Calmodulin is a small calcium-sensing protein found throughout eukaryotes. The site bound here by an antibody Fv lay in its N-terminal lobe, where two aspartate-rich loops adjoin a helical surface with exposed hydrophobic side chains. All structures and binding effects described here were predicted by computation, and none was measured.

Target sequence: MADQLTDEQISEFKEAFSLFDKDGDGCITTKELGTVMRSLGQNPTEAELQDMINEVDADGNGTIDFPEFLNLMARKMKDTDSEEELKEAFRVFDKDQNGFISAAELRHVMTNLGEKLTDEEVDEMIREADVDGDGQINYDEFVKVMMAK

Starting Fv: VH: EVQLLESGGGLVQPGGSLRLSCAASGFDFDDHAMSWVRQAPGKGLEWVSSISKSGDYTYYADSVKGRFTISRDNSKNTLYLQMNSLRAEDTAVYYCARQGPPYRGDGFDMDVWGQGTTVTVSS VL: QAVLTQPASLSASPGASASLTCTLRSGISVGINYIYWYQQKPGSPPQYLLRYFSDSDKQQGSGVPSRFSGSKDASANAGILLISGLQSEDEADYYCMIAHSKKAVFGGGTKLTVL

Co-folded model of the target and the binder:
């Protein structure tokens, strides 16, 4: 995970983290996690922040060390990059720029990205994403469903 | 000259208590987190406890949590370790160590060490 | 499962090189950790040698000769301390350390013998 971060990204994360480590023990408070992440261009939801805090604060100290923070950032950035890559692939087929593509176009993109889903699995995901049943898929929402798996 | 000097070690029976002190000089004590690290005879290094520079945050190894209390008095440039309910396994040389500032590495470096004080827990 | 694993001993000849490994437990990535190295001679406290995160983020301890250097082997999930041009005074115990779950964790140590 962290091997996908550049040295420049890690340096930026370290600089931000150290500014919020006001008590000099190599840790920041869980209350500061959201603020630190936003200063680095991330926009975690309250639910995401709570999940991150629950993952790293098992002892209940209310603190996060730098390796924990770096691992959380690496996963958040990987999810964001993957989401944007999928959206861009779908956007190529959205010639009207209305945020929708046909089910056939969506299947084509899924095949080209090397997904190992069966035709039945793709059909089920398309049926779930095509809420109105009109054959037009909101690919922003489809990406969110796909990334949740 | 940057120095850390431990004191307060000695012989104590199981279940007893000792208070270790670490006197710091030659640097700005209240700018640094501090650690206690111990070494049982013939064994490796074992981290025991750390304390933030203000004293507001403390961290303990599972083996000592609930029995040991780290503290500091920044007005006296002194770090303390109160050790209660001592066990034979607590027999070791206890070192005081200074942690570097948070912008050095991840803030866990221990760049200055004391000479150690010996604690022996024996009936 | 130990957080850090070091071989108990290693021998090398004067003038040769020694490569000391510090392997992190499965599930803890060497890539996100600063690896700290300490030297301890008999009857003395440990002394800080160096830290290594990457070639652009590393630091030699004060007065530590340049023949000591750090690196990582990502495929082995390990930190490495390299000592080149071995001298008799390099005979010592060597410990690695990382931050893990807000605690400092030491390896078991490697006794280096210079023969």
């Amino acid at each position: 995970m962290a091997d996908q971060l550049t040295d420049e990204q890690i340096s930026e994360f370290k600089e931000a983290f150290s500014l919020f480590d006001k008590d000099g023990d190599g840790c920041i408070t869980t209350k500061e996690l959201g603020t630190v992440m936003r200063s680095l261009g991330q926009n975690p939801t309250e639910a995401e922040l709570q999940d991150m805090i629950n993952e790293v604060d098992a002892d209940g100290n209310g603190t996060i060390d730098f390796p924990e923070f770096l691992n959380l950032m690496a996963r958040k950035m990987k999810d964001t990059d993957s989401e944007e890559e999928l959206k861009e692939a779908f956007r190529v087929f959205d010639k009207d720029q209305n945020g929708f593509i046909s089910a056939a176009e969506l299947r084509h993109v899924m095949t080209n990205l090397g997904e190992k889903l069966t035709d039945e699995e793709v059909d089920e995901m398309i049926r779930e994403a095509d809420v109105d049943g009109d054959g037009q898929i909101n690919y922003d929402e489809f990406v969110k469903v796909m990334m949740a798996k | 000259e940057v120095q850390l000097l431990e004191s307060g070690g000695g012989l104590v029976q199981p279940g007893g208590s000792l208070r270790l002190s670490c006197a710091a000089s030659g640097f700005d004590f209240d700018d640094h987190a501090m650690s206690w690290v111990r070494q049982a005879p013939g064994k490796g290094l074992e981290w025991v406890s750390s304390i933030s520079k203000s004293g507001d945050y403390t961290y303990y190894a599972d083996s000592v949590k609930g029995r040991f209390t780290i503290s500091r008095d920044n007005s006296k440039n002194t770090l303390y370790l109160q050790m209660n309910s001592l066990r034979a396994e607590d027999t070791a040389v206890y070192y005081c160590a200074r942690q570097g500032p948070p912008y050095r590495g991840d803030g866990f470096d221990m760049d200055v060490w004391g000479q150690g004080t010996t604690v022996t827990v024996s009936s | 499962q130990a957080v850090l694993t070091q071989p108990a001993s290693l021998s090398a000849s004067p003038g040769a090189s020694a490569s000391l490994t510090c392997t992190l437990r499965s599930g803890i990535s060497v890539g996100i950790n600063y690896i700290y190295w300490y030297q301890q001679k008999p009857g003395s406290p440990p002394q800080y040698l160096l830290r290594y995160f990457s070639d652009s983020d590393k630091q030699q301890g004060s007065g530590v000769p340049s023949r000591f250097s750090g690196s990582k082997d990502a495929s082995a999930n390990a930190g490495i301390l390299l000592i080149s041009g071995l001298q008799s005074e390099d005979e010592a115990d060597y410990y690695c350390m990382i931050a893990h779950s807000k605690k400092a964790v030491f390896g078991g140590g490697t006794k280096l013998t210079v023969l």

Residues are numbered sequentially along each chain, without an antibody numbering scheme. Binder residues are marked heavy-chain or light-chain, and unmarked contact partners belong to calmodulin.

## Mutant 1

Heavy-chain S54R+D56N changed two neighbours of calmodulin D23. The serine had hydrogen-bonded to it through both backbone and side chain, while the aspartate placed a like charge nearby. The prediction was a probable loss in affinity.

The arginine formed a salt bridge with D23 and the asparagine a hydrogen bond, but the original serine bonds disappeared, as did one from heavy-chain S52. The close fit of small serines may have mattered more than complementary charge.

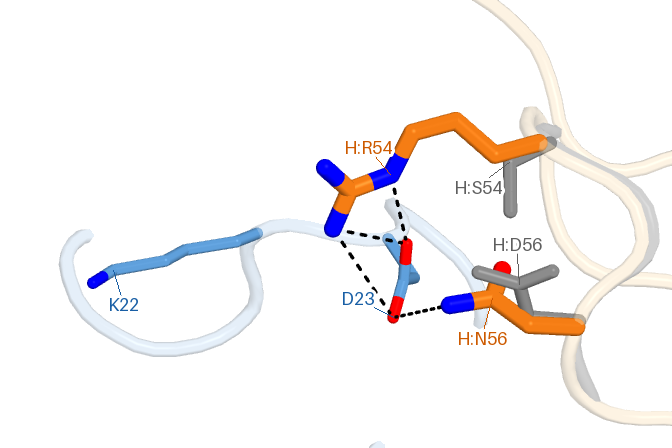
Heavy-chain S54R+D56N near K22 and D23, with old side chains gray, new ones orange and calmodulin residues blue. These views use one predicted model apiece and draw its polar contacts as dashes; the text follows the consensus of the predictions, so the two can differ.

## Mutant 2

In heavy-chain Y59N+G105S+F108V, the tyrosine had hydrogen-bonded to D25 and rested against D25 and C27, the glycine had grazed K14, and the phenylalanine had covered G26. The mutations were predicted to make binding far worse.

No reliable bound structure emerged. Removing two aromatic rings plausibly left the acidic loop unsupported, although no single mutation could be blamed.

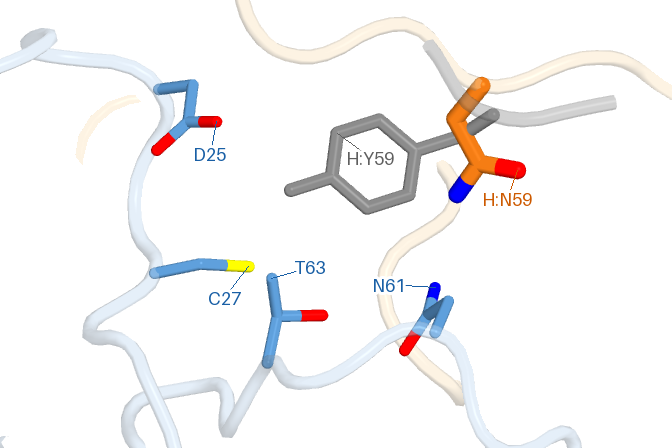
Heavy-chain Y59N near calmodulin D25, C27, N61 and T63.

## Mutant 3

Heavy-chain Y103L + light-chain K103I replaced a tyrosine whose backbone bonded to K14 and a lysine with no persistent target contact. Carrying both, the binder was impaired in modelled binding relative to the baseline.

The leucine kept the backbone bond and touched S18, while the isoleucine stayed unengaged. Heavy-chain Y59 lost contact with C27, but these small shifts did not clearly explain the decline.

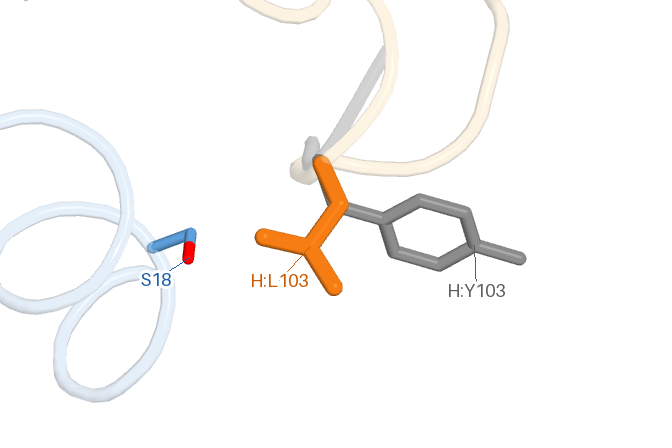
Heavy-chain Y103L beside calmodulin S18.

## Mutant 4

Heavy-chain Y57H was combined with light-chain F53S+D57E. The tyrosine had lain against D23 and T63, the phenylalanine against I10 and L70, and the aspartate had formed a salt bridge with K14. The computed result suggested no real difference in affinity.

The histidine hydrogen-bonded to D23 and still touched T63. The serine lost the hydrophobic contacts, the glutamate scarcely reached K14, and light-chain Y34 lost its bond to K14. Gains and losses may have cancelled, and the baseline was retained.

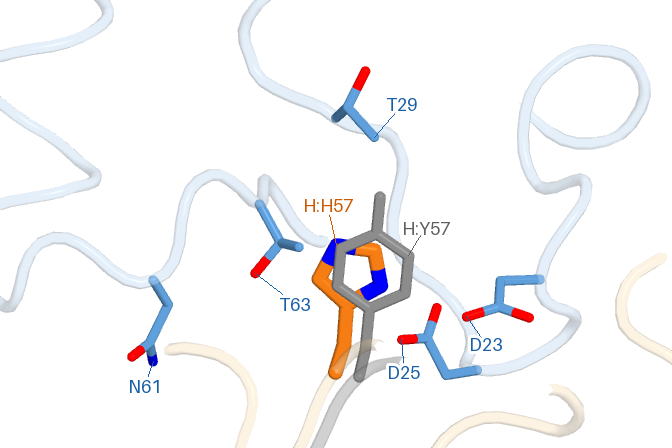
Heavy-chain Y57H near calmodulin D23, D25 and T63.

## Mutant 5

Heavy-chain G105Y + light-chain Y34E altered the surroundings of K14. The glycine had only brushed it, whereas the tyrosine had hydrogen-bonded to it and packed against both K14 and F66. This pair was expected to weaken binding.

The glutamate made a salt bridge with K14 but left F66, and the new tyrosine skimmed S18 and D21. Despite some gains elsewhere, heavy-chain P102, Y103 and D106 lost contacts with D21, K14 and F66, respectively. A bulky replacement for glycine may have displaced their loop, CDR-H3.

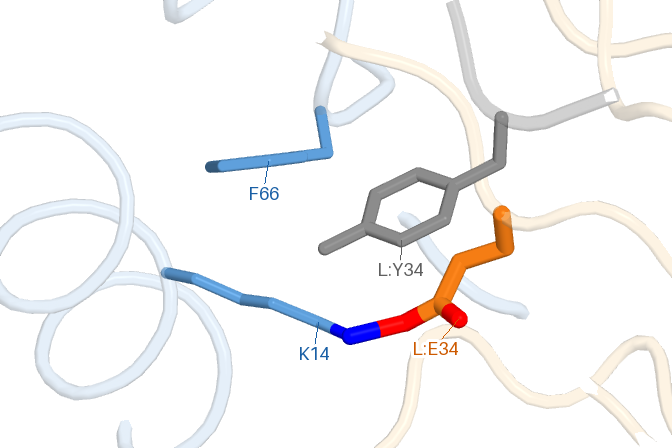
Light-chain Y34E beside calmodulin K14 and F66.

## Mutant 6

Heavy-chain Y57R+Y103E was combined with light-chain S54N. The first tyrosine had rested on D23 and T63, the second had bonded to K14 through its backbone, and the serine had hardly met D7. With these mutations, predicted binding improved, and the mutant became the baseline.

The arginine formed salt bridges with D21 and D25 and a hydrogen bond to the C27 backbone, a natural use of a guanidinium group beside an acidic loop. The glutamate preserved the backbone bond to K14, and the longer asparagine hydrogen-bonded to D7. Both new polar attachments could have contributed.

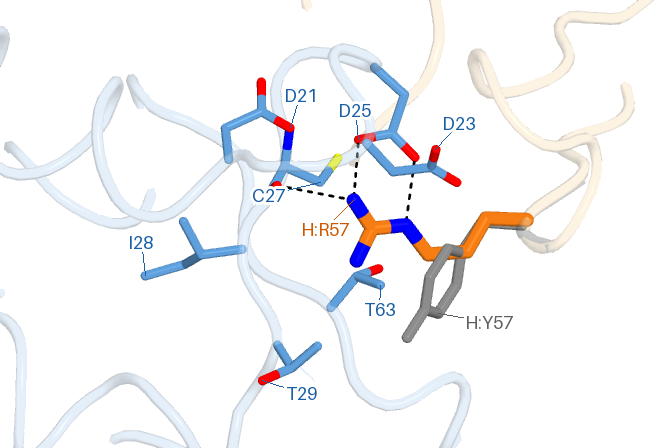
Heavy-chain Y57R near calmodulin D21, D23, D25 and C27.

## Mutant 7

In heavy-chain K53R + light-chain R51Y, the lysine had bonded to the backbones of K22 and D23 and packed against D23 and G24. The light-chain arginine, a framework residue, had held a positive charge near K14. A gain in affinity was predicted, and both mutations were carried forward.

Heavy-chain R53 reproduced the lysine's contacts. The tyrosine touched K14 only lightly, and light-chain Y34 lost its hydrogen bond there. Relief of charge repulsion was a plausible explanation, though neither mutation was tested alone.

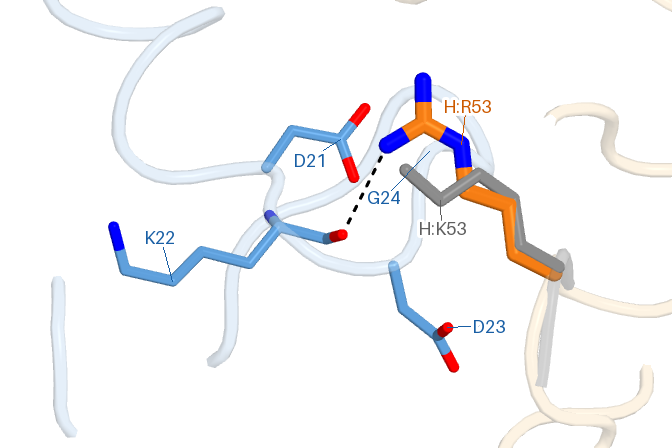
Heavy-chain K53R beside calmodulin D21, K22, D23 and G24.

## Mutant 8

Heavy-chain G105Q + light-chain Y34F replaced a glycine whose backbone now bonded to K14 and a tyrosine lying against K14 and F66. The pair made modelled binding much worse.

The phenylalanine kept the ring contacts. However, heavy-chain positions 103 and 105 lost their backbone bonds to K14 while heavy-chain R104 gained one, and light-chain K102 left I64. This suggested that CDR-H3 had rearranged to accommodate a side chain in place of glycine.

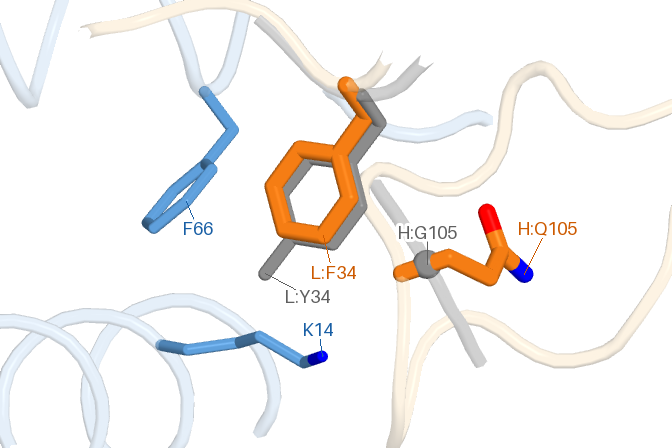
Heavy-chain G105Q + light-chain Y34F near calmodulin K14 and F66.

## Mutant 9

In heavy-chain S52R+R53K, the serine had hydrogen-bonded to D23 and fitted against D23 and D25, while the arginine had engaged K22 through G24. Carrying this pair, the binder was predicted to be severely impaired.

The complex could not be modelled with confidence. Because lysine had served at heavy-chain position 53 in earlier baselines, crowding by the large replacement for serine was the likelier cause.

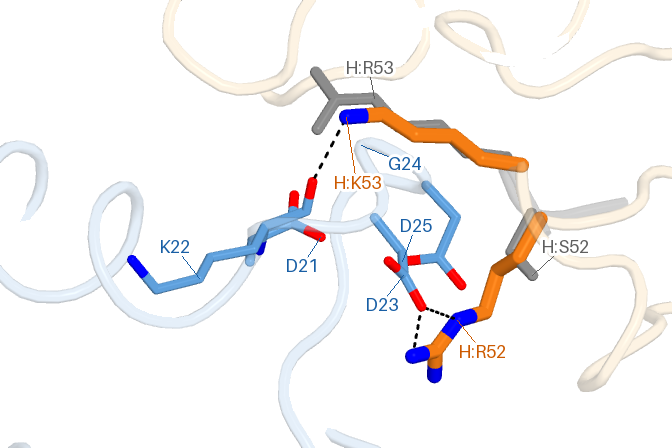
Heavy-chain S52R+R53K beside calmodulin D21 through D25.

## Mutant 10

Light-chain Y34F+K103R changed the tyrosine against K14 and F66 and a lysine that lacked a stable partner. Computed affinity was about the same, so the baseline stood.

The phenylalanine preserved both contacts, the arginine reached calmodulin D59 in a salt bridge, and heavy-chain Y59 slipped off C27. Unless the new bridge masked a cost, the tyrosine hydroxyl was dispensable, pointing to heavy-chain G105Q as the main liability in mutant 8.

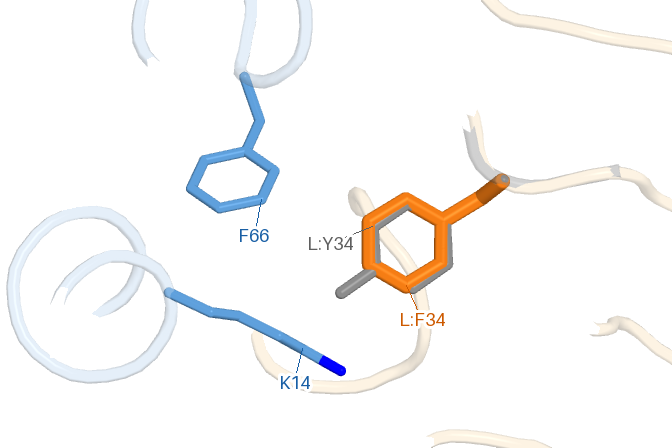
Light-chain Y34F beside calmodulin K14 and F66.

## Mutant 11

Heavy-chain S52H+S54N enlarged both serines that hydrogen-bonded to D23. The mutations were predicted to weaken binding greatly.

The model gave no dependable arrangement from which to read contacts. Together with mutants 1 and 9, the result suggested that D23 was best met by small hydroxyl groups at these positions.

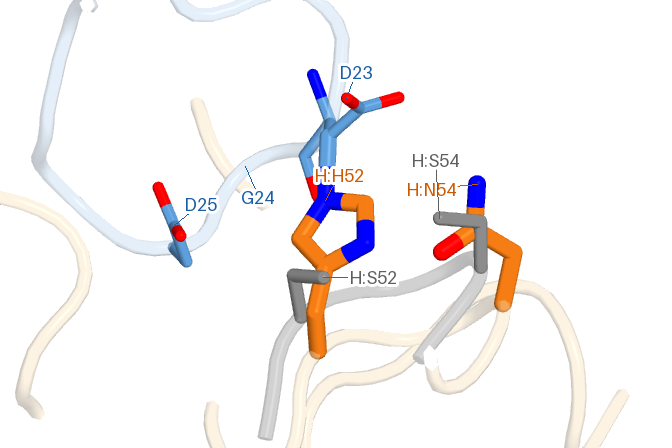
Heavy-chain S52H+S54N near calmodulin D23, G24 and D25.

## Mutant 12

Heavy-chain D106M + light-chain D57Q removed two aspartates, the first touching F66 and the second salt-bridged to K14. The expected result was a large loss in affinity.

The methionine spread across K14, F17 and F66, but the glutamine only grazed I10, S11 and K14. Although other contacts appeared, heavy-chain G105 lost its bond to K14 and heavy-chain F108 left G26. Mutant 4 had tolerated losing the salt bridge, so a shifted CDR-H3 or the removal of two negative charges near K14 seemed a fuller explanation.

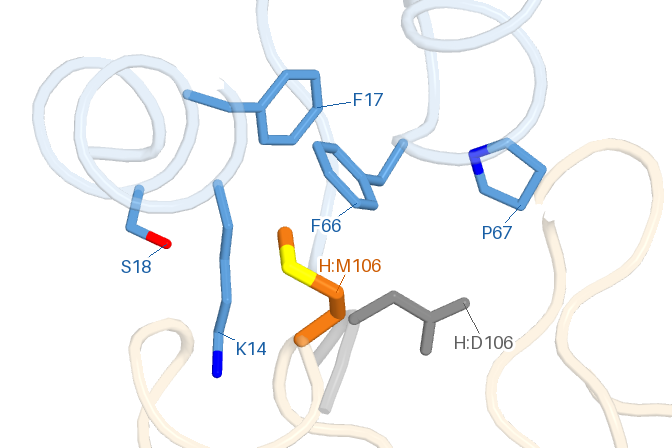
Heavy-chain D106M near calmodulin K14, F17 and F66.

## Mutant 13

Heavy-chain R53K+Q99L+R104K changed the arginine lying along K22 through G24 and two residues marginally touching D25 and K14, respectively. Relative to the baseline, this binder was impaired in predicted binding.

Heavy-chain K53 lacked the bond to the K22 backbone, the leucine made no lasting contact, and heavy-chain K104 remained peripheral. The missing bond may have contributed, but effects on loop shape could not be excluded.

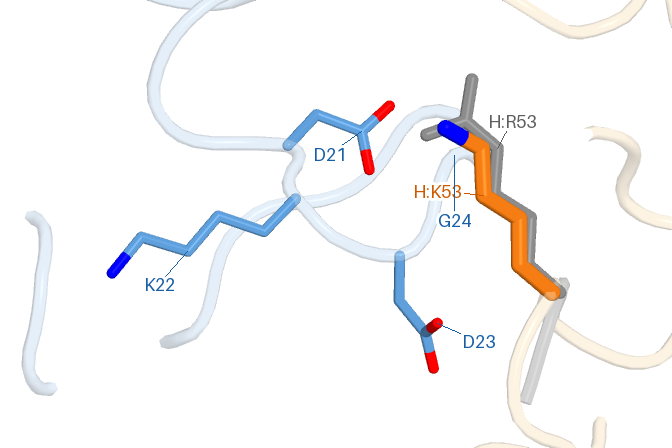
Heavy-chain R53K beside calmodulin D21, K22, D23 and G24.

## Mutant 14

In heavy-chain G55N+P102D+F108S, the glycine had brushed D23, the proline had rested on D21 and G24, and the phenylalanine on G26. The calculation indicated a steep loss in affinity.

The asparagine and serine found no steady partners, and the aspartate brought negative charge close to D21. Heavy-chain S52 and S54 each lost a bond to D23, although heavy-chain R57 gained a salt bridge there. Repulsion and lost aromatic packing probably loosened the hold on this loop.

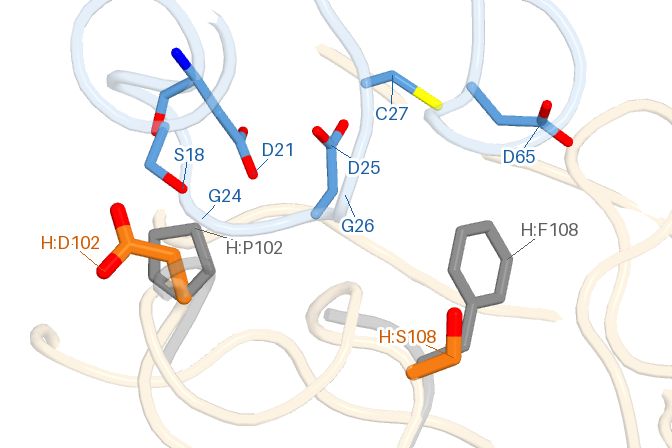
Heavy-chain P102D+F108S near calmodulin D21, G24 and G26.

## Mutant 15

Heavy-chain R53K+Y59R was combined with light-chain F53Y. The original side chains had met K22 through G24, D25 and C27, and I10 and L70, respectively. These mutations made computed binding far worse.

The lysine lost G24, and the new arginine abandoned D25 and C27 for a hydrogen bond to T63. The new tyrosine kept only I10, while light-chain I32 left L70 and light-chain Y34 left K14. Widespread loss of packing was the likely cause, and added positive charge near the acidic loop did not compensate.

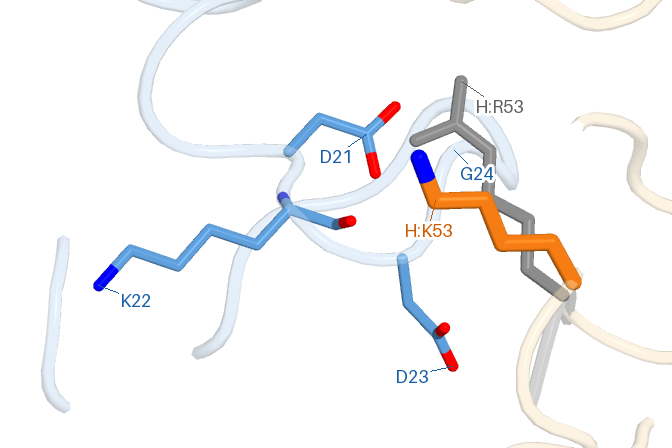
Heavy-chain R53K near calmodulin D21 through G24.

## Mutant 16

Heavy-chain D56E + light-chain F53M replaced the aspartate near D23 and the phenylalanine against I10 and L70. Carrying both, the binder was improved in predicted binding and became the baseline.

The glutamate still placed a like charge near D23, and the methionine touched only I10. Light-chain N54 gained packing against D7, while light-chain I32 left P67 and light-chain Y34 left K14. Flexible methionine may have let its loop settle closer to D7, but the contacts did not clearly explain the gain.

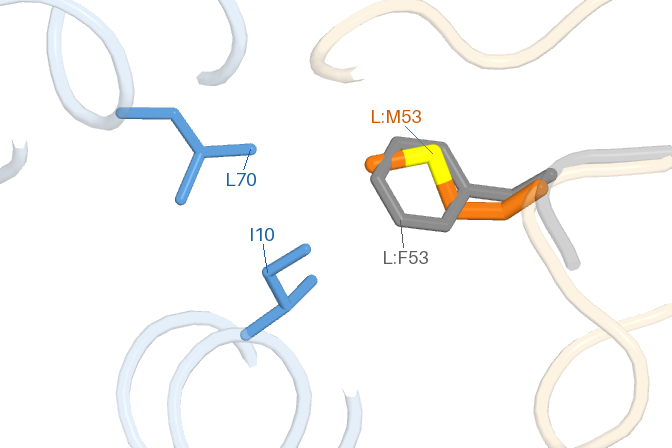
Light-chain F53M beside calmodulin I10 and L70.

## The resulting design

Mutant 16 was the best design overall, with a confidently modelled interface and far better predicted binding than the starting Fv. It carried heavy-chain K53R+D56E+Y57R+Y103E and light-chain R51Y+F53M+S54N.

Final Fv: VH: EVQLLESGGGLVQPGGSLRLSCAASGFDFDDHAMSWVRQAPGKGLEWVSSISRSGERTYYADSVKGRFTISRDNSKNTLYLQMNSLRAEDTAVYYCARQGPPERGDGFDMDVWGQGTTVTVSS VL: QAVLTQPASLSASPGASASLTCTLRSGISVGINYIYWYQQKPGSPPQYLLYYMNDSDKQQGSGVPSRFSGSKDASANAGILLISGLQSEDEADYYCMIAHSKKAVFGGGTKLTVL

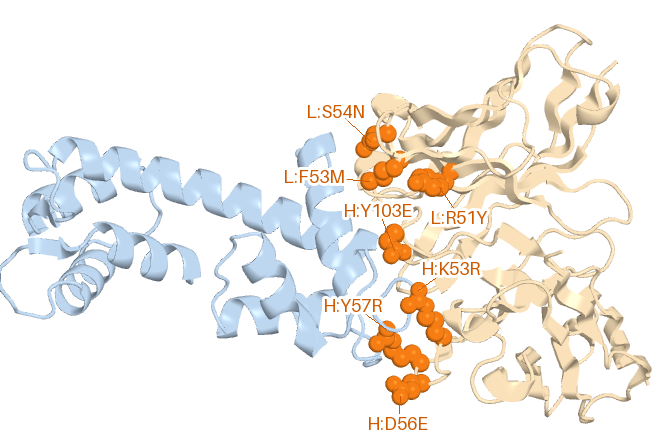
The whole final complex, with calmodulin pale blue, the binder pale orange and side chains that differ from the start shown as orange spheres.

At calmodulin's D21 to C27 loop, the predictions favored small serines at heavy-chain positions 52 and 54 to bond with D23, and arginines at heavy-chain 53 and 57, the latter pairing with D21 and D25. They also favored keeping the rings of heavy-chain Y59, P102 and F108 against this loop.

Around calmodulin K14, the favored arrangement had glycine at heavy-chain 105, aspartates at heavy-chain 106 and light-chain 57, and a neutral residue at light-chain 51. An aromatic ring at light-chain 34 covered F66, while light-chain M53 and N54 supplied a hydrophobic partner for I10 and a polar one for D7. Light-chain K102 engaged T63 through D65 and E68 extensively, but was never varied.

Because mutations came in groups, these individual preferences remained inferences. Overall, the predictions argued against enlarging the two serines or heavy-chain G105, removing the rings that lay on the acidic loop, placing negative charge beside D21, or adding positive charge at the expense of existing hydrogen bonds and packing.